The target is an HPr family phosphocarrier protein from Robinsoniella.

Target sequence: MMMITMYIQLKSIDAIKEFVDVVSEIDGETELISGRYMIDAKSVIDIYSINLSGPVQLNIRMDHEYNLDRLRKFQVYPDDE

Starting antibody Fv, with its heavy chain (HC) and light chain (LC) each numbered sequentially: VH: EVQLVESGGGLVQPGGSLRLSCAASGFTSDSSVTHWVRQAPGKGLEWVGLIFLGLGGAIYDPKFQDRATISADNSKNTAYLQMNSLRAEDTAVYYCARHGHHLFGYWGQGTLVTVSS VL: DIQMTQSPSSLSASVGDRVTITCRASRDVGRSLNWYQQKPGKAPKVLIYYASNLYEGVPSRFSGSGSGTDYTLTISSLQPEDFATYYCLQSFRDPFTFGQGTKVEIK

The predicted pose of the binder on its target:
């Protein structure tokens, strides 16, 4: 069991749609966290319904390693000091 | 109390246009989209599209995309559906909807559009 | 586009009956499947979201189940106020699509 956490930012409808396509191919649980809301990252309507004006946290729980390179274009690093 | 109220329905001739309004009030939580759903008399529900209230932009069912425009005026808490080139098969009750705690928890009462000669 | 097929299109039942309505998606919808109740002249009302979660205020006689392409709404003991039309909705991908509806009528 692996748990991957990253921050992502989705600034356009096209970015949202591409992101959902990518996460839907991951064999594992995927969650987005925006404030107090936790949603299934594979549910496009739930993503449409959360606040996407800033970065949101993506959690991925999977039982073996997958190639996550397609997620890097969405990834942001809100922490710097 | 959250409330959605549609308006702007009525009788229109084929080829005409209408602009429907969805006035929202009583929101105390963030809602990022408003949806439009319609129902022809005696028929089922059909999703038309949505508008992102914060992000901006709209998504449509492709069969409406060439003649529907969904927009919003956040200063009035109102979303709009503009339909052009209306046909008899566009006769329907048009609803707007938003999330409550979850998907489509709030619906308006609907506004009837009748397309007839 | 994802097609949603409900069965049956209509049914007749008596108060107290167990009612089962099914919804089949043309592809896996990842449990992004929702159920709505609509009475004549009224807007739809949410019953079930994410396949099996009861919306706030919905009586416990309603339940949802299923995964992948096959989903079920069950009313364990039909009440007079449950005579209505029921719709499933896939919310997995736009365009979001409803089933054609199931009318539950008094026998």
């Amino acid at each position: 069991m692996m748990m991957i956490t990253m921050y992502i930012q989705l600034k356009s409808i096209d970015a949202i749609k591409e992101f959902v396509d990518v996460v839907s191919e991951i064999d594992g649980e995927t969650e987005l966290i925006s404030g107090r809301y936790m949603i299934d990252a594979k549910s496009v309507i739930d993503i449409y319904s959360i606040n996407l004006s800033g970065p949101v946290q993506l959690n991925i729980r999977m039982d073996h390693e997958y190639n996550l390179d397609r997620l890097r274009k969405f990834q942001v690093y809100p922490d710097d000091e | 109390e959250v409330q959605l109220v549609e308006s702007g329905g009525g009788l229109v001739q084929p080829g005409g246009s209408l602009r429907l309004s969805c006035a929202a009030s009583g929101f105390t939580s963030d809602s990022s989209v408003t949806h439009w759903v319609r129902q022809a008399p005696g028929k089922g529900l059909e999703w038309v599209g949505l508008i992102f209230l914060g992000l901006g932009g709209a998504i449509y069912d492709p069969k409406f995309q060439d003649r529907a425009t969904i927009s919003a005026d956040n200063s009035k808490n109102t979303a709009y559906l503009q339909m052009n080139s209306l046909r008899a098969e566009d006769t329907a009750v048009y609803y707007c909807a938003r999330h409550g705690h979850h998907l489509f928890g709030y619906w308006g009462q609907g506004t009837l559009v009748t397309v007839s000669s | 586009d994802i097609q949603m097929t409900q069965s049956p299109s209509s049914l007749s039942a008596s108060v107290g009956d167990r009612v089962t309505i099914t919804c089949r998606a043309s592809r896996d919808v990842g449990r992004s499947l929702n159920w709505y109740q609509q009475k004549p002249g009224k807007a739809p009302k949410v019953l079930i979201y994410y396949a099996s979660n009861l919306y706030e205020g919905v009586p416990s006689r309603f339940s949802g189940s299923g995964s992948g392409t096959d989903y079920t709404l069950t009313i364990s003991s039909l009440q007079p106020e449950d005579f209505a039309t029921y719709y499933c909705l896939q919310s997995f991908r736009d365009p979001f699509t409803f089933g054609q509806g199931t009318k539950v009528e008094i026998k």

All structures and effects below come from computer prediction, and real binding may differ.

## LC position 94

What happens with isoleucine in place of LC Asp94, which forms a salt bridge with the target's Lys17 and a hydrogen bond with its Tyr48? Predicted binding is far weaker, and the variant cannot be placed reliably on the target. Isoleucine can make neither polar interaction, which probably explains the loss.

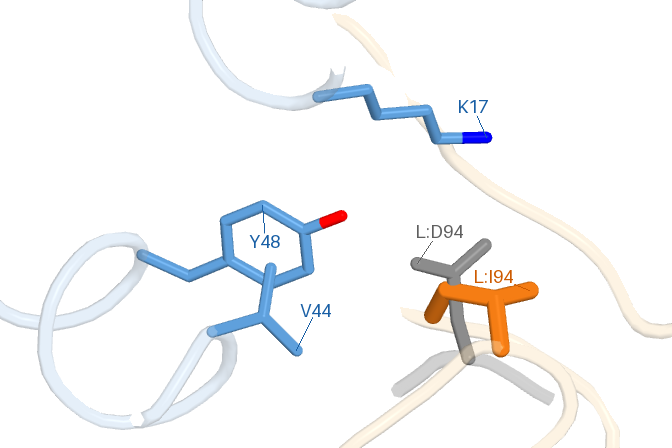
Isoleucine (orange) in place of LC Asp94 (gray), overlaid on the parent's pose, with target Lys17, Val44 and Tyr48 (blue). These views use one predicted model apiece and draw its polar contacts as dashes; some don't hold up in repeat predictions, and the text doesn't count them.

## HC position 32

How about asparagine in place of HC Ser32, which grazes target Tyr48 and Ser49? The variant performs about the same in silico. Asparagine only brushes Ser49, so one marginal contact seems as good as another.

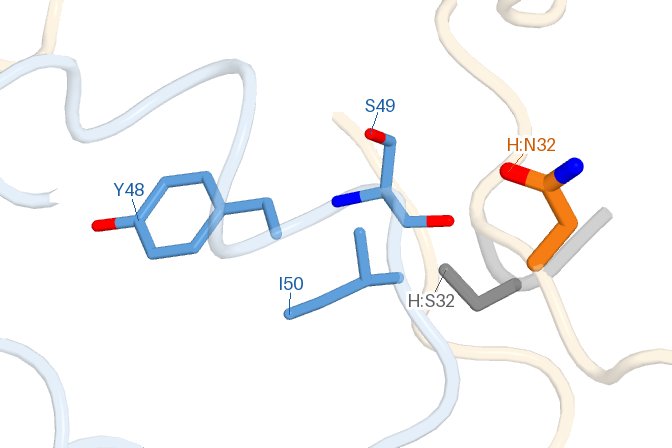
Asparagine in place of HC Ser32, with target Tyr48, Ser49 and Ile50.

## HC position 30

What does threonine do in place of HC Asp30, a residue just within reach of target Asn51? The modelled interface holds steady. Threonine skims target Ser49, and LC Tyr50 loses contact with target Asp40. The charge at HC position 30 appears dispensable.

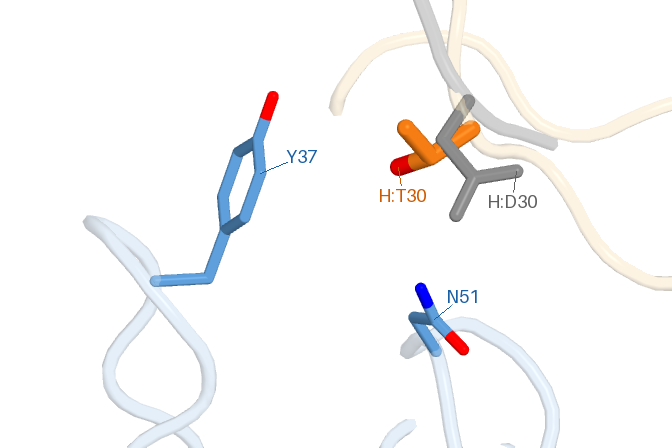
Threonine in place of HC Asp30, with target Tyr37 and Asn51.

## HC position 57 and LC position 93

What comes of pairing leucine in place of HC Gly57 with glycine in place of LC Arg93? Gly57 lightly touches target Ile13, while Arg93 forms a salt bridge with target Asp21 and hydrogen bonds to Ser24 and the Lys42 backbone.

The variant underperforms badly in silico, with no dependable binding pose. Losing arginine's polar network is a plausible cause, but the leucine may contribute too.

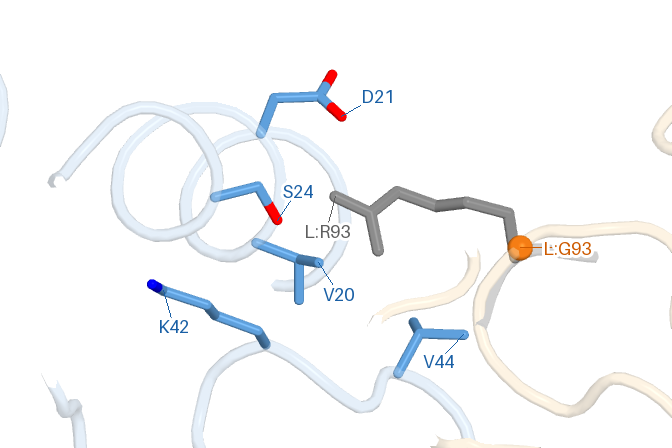
Glycine in place of LC Arg93, overlaid on the parent's pose, with target Asp21, Ser24 and Lys42.

## HC position 55

Does it matter if isoleucine stands in place of HC Leu55, which rests against target Lys11? Predicted binding is essentially unchanged. Isoleucine keeps that contact and adds target Ser12, suggesting that this loop accepts either shape.

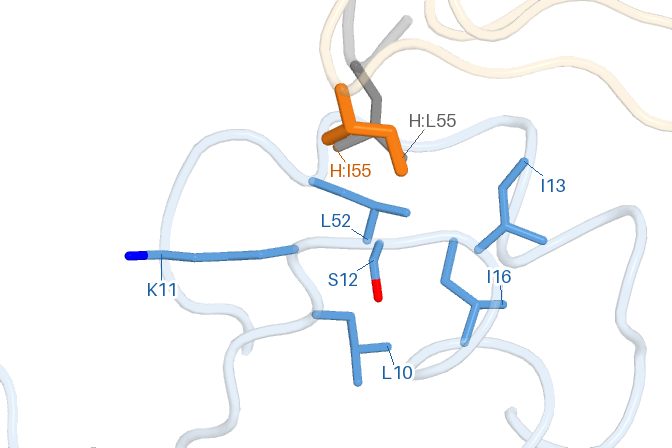
Isoleucine in place of HC Leu55, with target Lys11, Ser12 and Ile13.

## LC position 32

What about histidine in place of LC Ser32, which hydrogen bonds to target Ser43? The modelled interface improves, and this variant becomes the parent. Histidine lies against Ser43 without the hydrogen bond, while LC Tyr50 loses contact with target Asp40. The ring may cover this patch better than a small serine can.

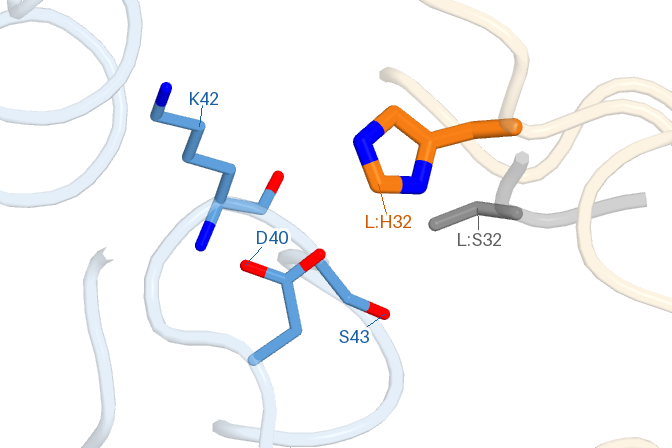
Histidine in place of LC Ser32, with target Asp40, Lys42 and Ser43.

## LC position 93

How does glutamate fare in place of LC Arg93? In the current parent, the arginine only skims target Val20, Asp21, Ser24, Lys42 and Val44. Predicted binding is much weaker. Glutamate retains just a glancing contact with Val44. It cannot restore the earlier salt bridge, and its negative charge is likely unwelcome near Asp21.

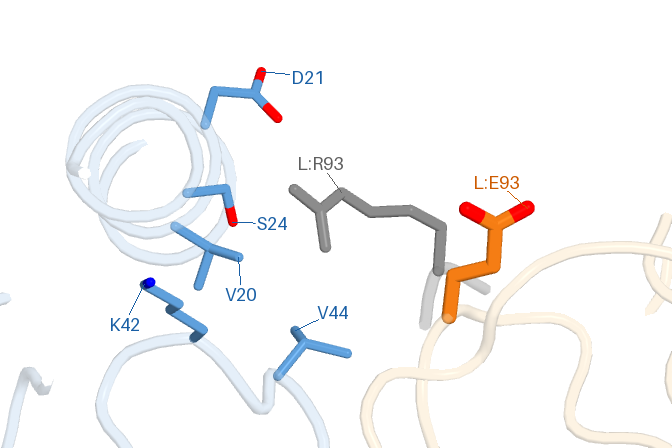
Glutamate in place of LC Arg93, with target Val20, Asp21, Ser24, Lys42 and Val44.

## HC position 31

What follows from alanine in place of HC Ser31, which brushes target Ile50 and Asn51? In silico, the variant is level with the parent. Alanine makes no consistent contact, so the serine's touches probably count for little.

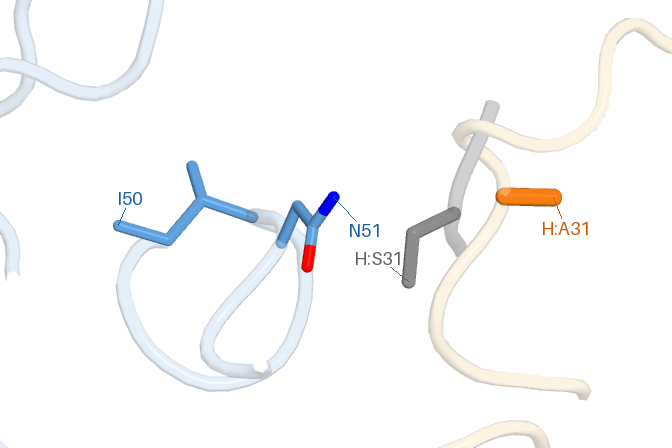
Alanine in place of HC Ser31, with target Ile50 and Asn51.

## LC positions 32 and 91

What happens with tyrosine in place of LC His32 and valine in place of LC Ser91? The old residues sit against target Ser43 and Ile45, respectively. This variant outperforms the parent in silico, and both mutations carry forward.

Tyrosine keeps the Ser43 contact and adds a hydrogen bond to target Asp40. Valine stays against Ile45, although HC His35 and Leu103 lose touch with it. Tyrosine's longer reach and valine's nonpolar surface could each help, but their effects cannot be separated.

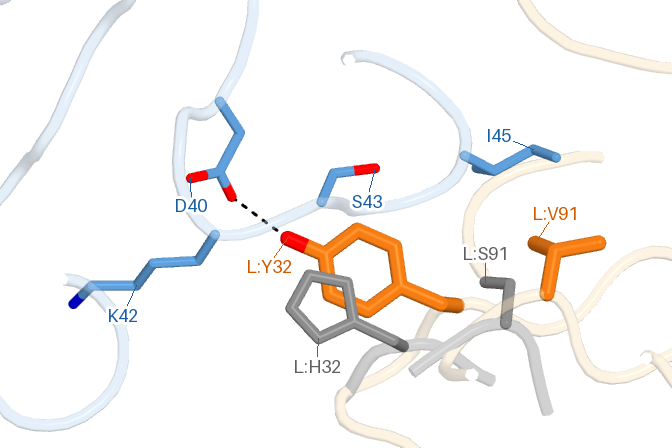
Tyrosine in place of LC His32 and valine in place of LC Ser91, with target Asp40, Ser43 and Ile45.

## HC position 57

What is the effect of glutamate in place of HC Gly57, at the edge of target Ile13? The modelled interface deteriorates. Glutamate presses against Ile13 and HC His102 meets target Asp46, but HC Leu55 loses target Lys11. A side chain here may crowd the loop, and a charged one is a poor partner for isoleucine.

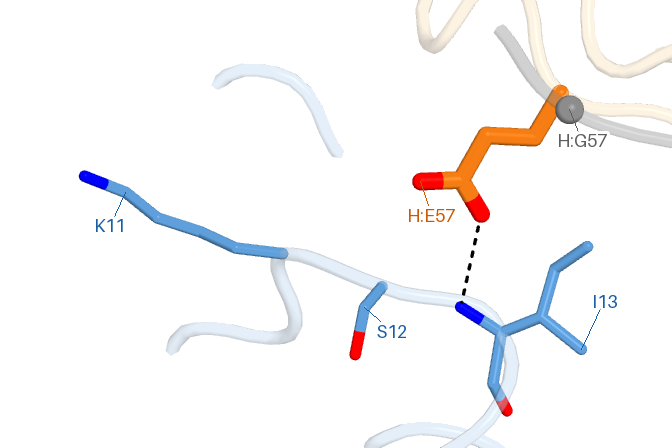
Glutamate in place of HC Gly57, with target Lys11, Ser12 and Ile13.

## HC position 99

How does phenylalanine behave in place of HC His99, which contacts target Ile45 and Ser49? Predicted binding stays about where it was. Phenylalanine keeps only Ile45, perhaps offsetting the lost contact with a better hydrophobic match.

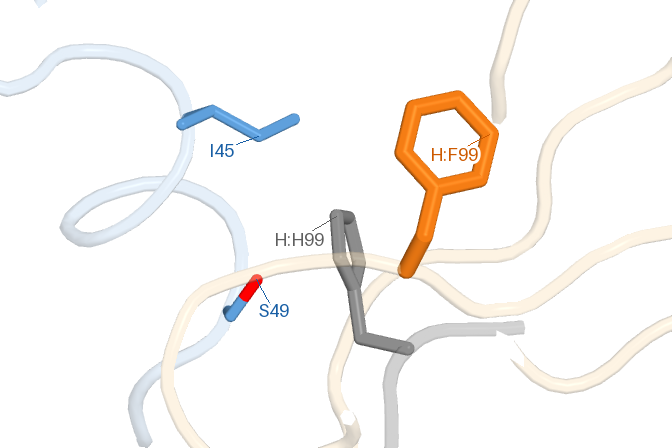
Phenylalanine in place of HC His99, with target Ile45 and Ser49.

## LC position 96

What about leucine in place of LC Phe96, whose ring nestles against target Val44, Ile45 and Tyr48? The modelled interface deteriorates sharply. Leucine scarcely reaches Ile45 and misses the other two, although LC Tyr32 gains contact with target Asp40. This hydrophobic patch seems to need the broader ring.

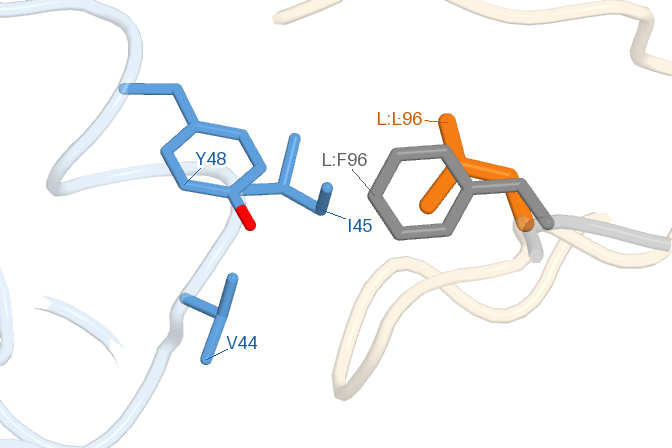
Leucine in place of LC Phe96, with target Val44, Ile45 and Tyr48.

## HC position 52

What does asparagine do in place of HC Phe52, which lies against target Ile13, Ile16 and Tyr48? The variant underperforms by a wide margin in silico, and its position on the target becomes uncertain. A small polar amide is probably ill suited to this greasy surface.

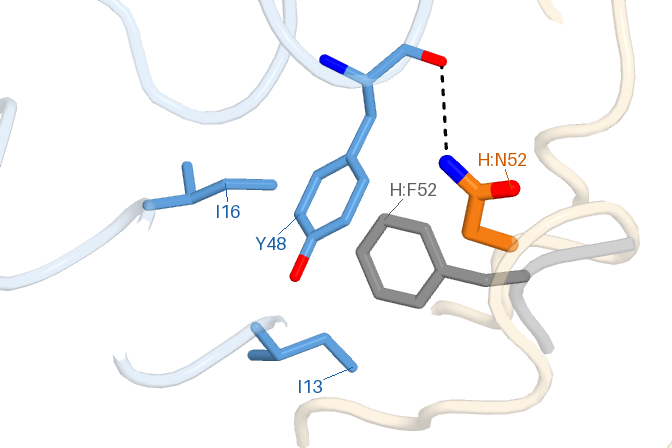
Asparagine in place of HC Phe52, with target Ile13, Ile16 and Tyr48.

## HC positions 32 and 57

What results from histidine in place of HC Ser32 together with leucine in place of HC Gly57? In this parent, Ser32 hydrogen bonds to the backbone of target Tyr48, and Gly57 grazes target Ile13.

Predicted binding is far weaker. Histidine finds no stable contact, and leucine settles against target Ser12 and Ile13 while HC Leu55 loses target Lys11. That last loss also came with glutamate at 57, hinting at crowding, though either mutation could be responsible.

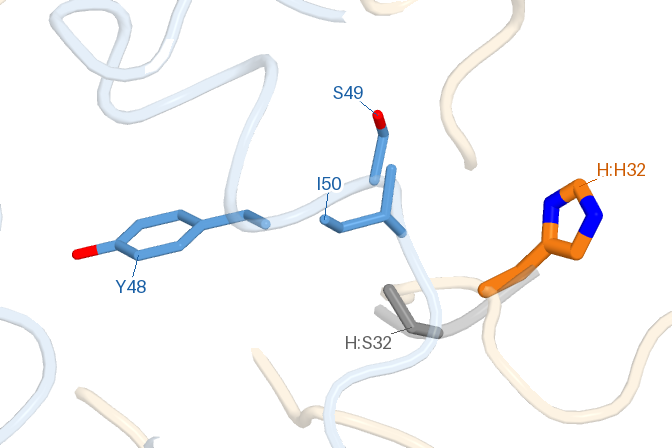
Histidine in place of HC Ser32, with target Tyr48, Ser49 and Ile50.

## Another residue at HC position 52

How does isoleucine fare in place of HC Phe52, against target Ile13, Ile16 and Tyr48? Predicted binding is stronger, making this variant the new parent.

Isoleucine keeps Ile13 and Tyr48. Elsewhere, HC Val33 reaches target Ser49, and LC Tyr50 hydrogen bonds to target Ser43 and Asp46, while HC Leu55 loses target Lys11 and LC Phe96 loses Tyr48. A smaller side chain that is still hydrophobic, unlike asparagine, may let the antibody settle more favorably.

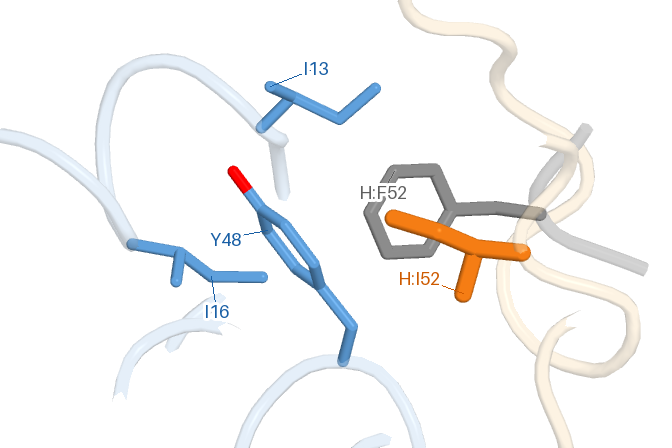
Isoleucine in place of HC Phe52, with target Ile13, Ile16 and Tyr48.

## LC positions 30 and 32

What happens with arginine in place of LC Gly30 and histidine in place of LC Tyr32? Gly30 has no lasting contact, while Tyr32 hydrogen bonds to target Asp40 and lies along Asp40, Lys42 and Ser43. The variant underperforms in silico, so the parent stays.

Arginine forms a salt bridge with Asp40 but sits against the like-charged Lys42. Histidine hydrogen bonds to Asp40 and Ser43, and LC Arg93 to the Lys42 backbone. However, LC Tyr50 loses both its hydrogen bonds, and HC His99 loses target Ser49. These losses and the repulsion may outweigh the gains, though neither mutation can be singled out.

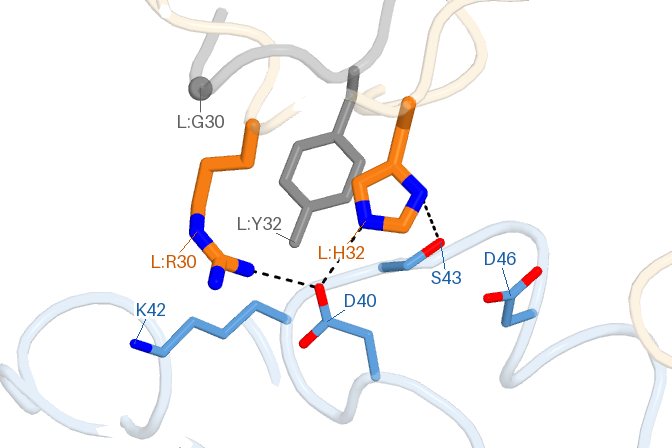
Arginine in place of LC Gly30 and histidine in place of LC Tyr32, with target Asp40, Lys42, Ser43 and Asp46.

## What the predictions favor

The best design carries LC Tyr32, LC Val91 and HC Ile52. It far outperforms the starting antibody in silico, and its interface is predicted with confidence.

Final sequence: VH: EVQLVESGGGLVQPGGSLRLSCAASGFTSDSSVTHWVRQAPGKGLEWVGLIILGLGGAIYDPKFQDRATISADNSKNTAYLQMNSLRAEDTAVYYCARHGHHLFGYWGQGTLVTVSS VL: DIQMTQSPSSLSASVGDRVTITCRASRDVGRYLNWYQQKPGKAPKVLIYYASNLYEGVPSRFSGSGSGTDYTLTISSLQPEDFATYYCLQVFRDPFTFGQGTKVEIK

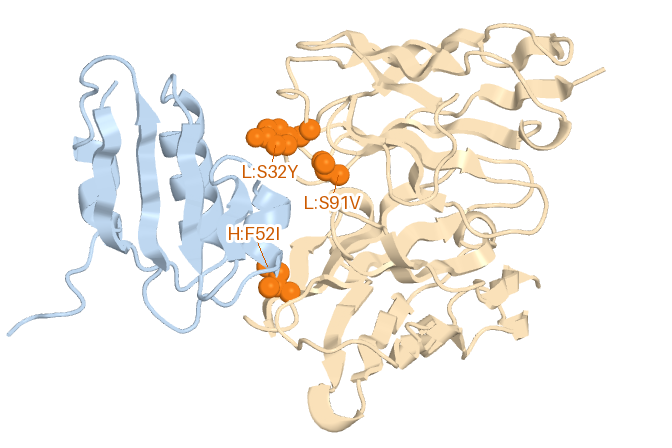
The final complex, with the target in pale blue, the antibody in pale orange and the mutated side chains as orange spheres.

The predictions favor a hydrophobic center. Target Ile13 and Tyr48 are covered by HC Ile52 and Ile59, with HC Val33 and Leu50 also against Tyr48. Target Val44 and Ile45 suit the aromatic LC Phe96, with LC Val91 alongside Ile45.

Around that center, they favor complementary polar groups: acidic LC Asp94 for target Lys17 and Tyr48, basic LC Arg93 for target Asp21 and Ser24, and tyrosines at LC 32 and 50 for target Asp40, Ser43 and Asp46. HC positions 30, 31, 55 and 99 tolerate the mutations tried.

The changes to avoid are removing or reversing the charges at LC 93 and 94, shrinking LC Phe96 and making HC 52 polar. HC 57 looks best left as glycine, and extra positive charge beside target Lys42 may be unhelpful.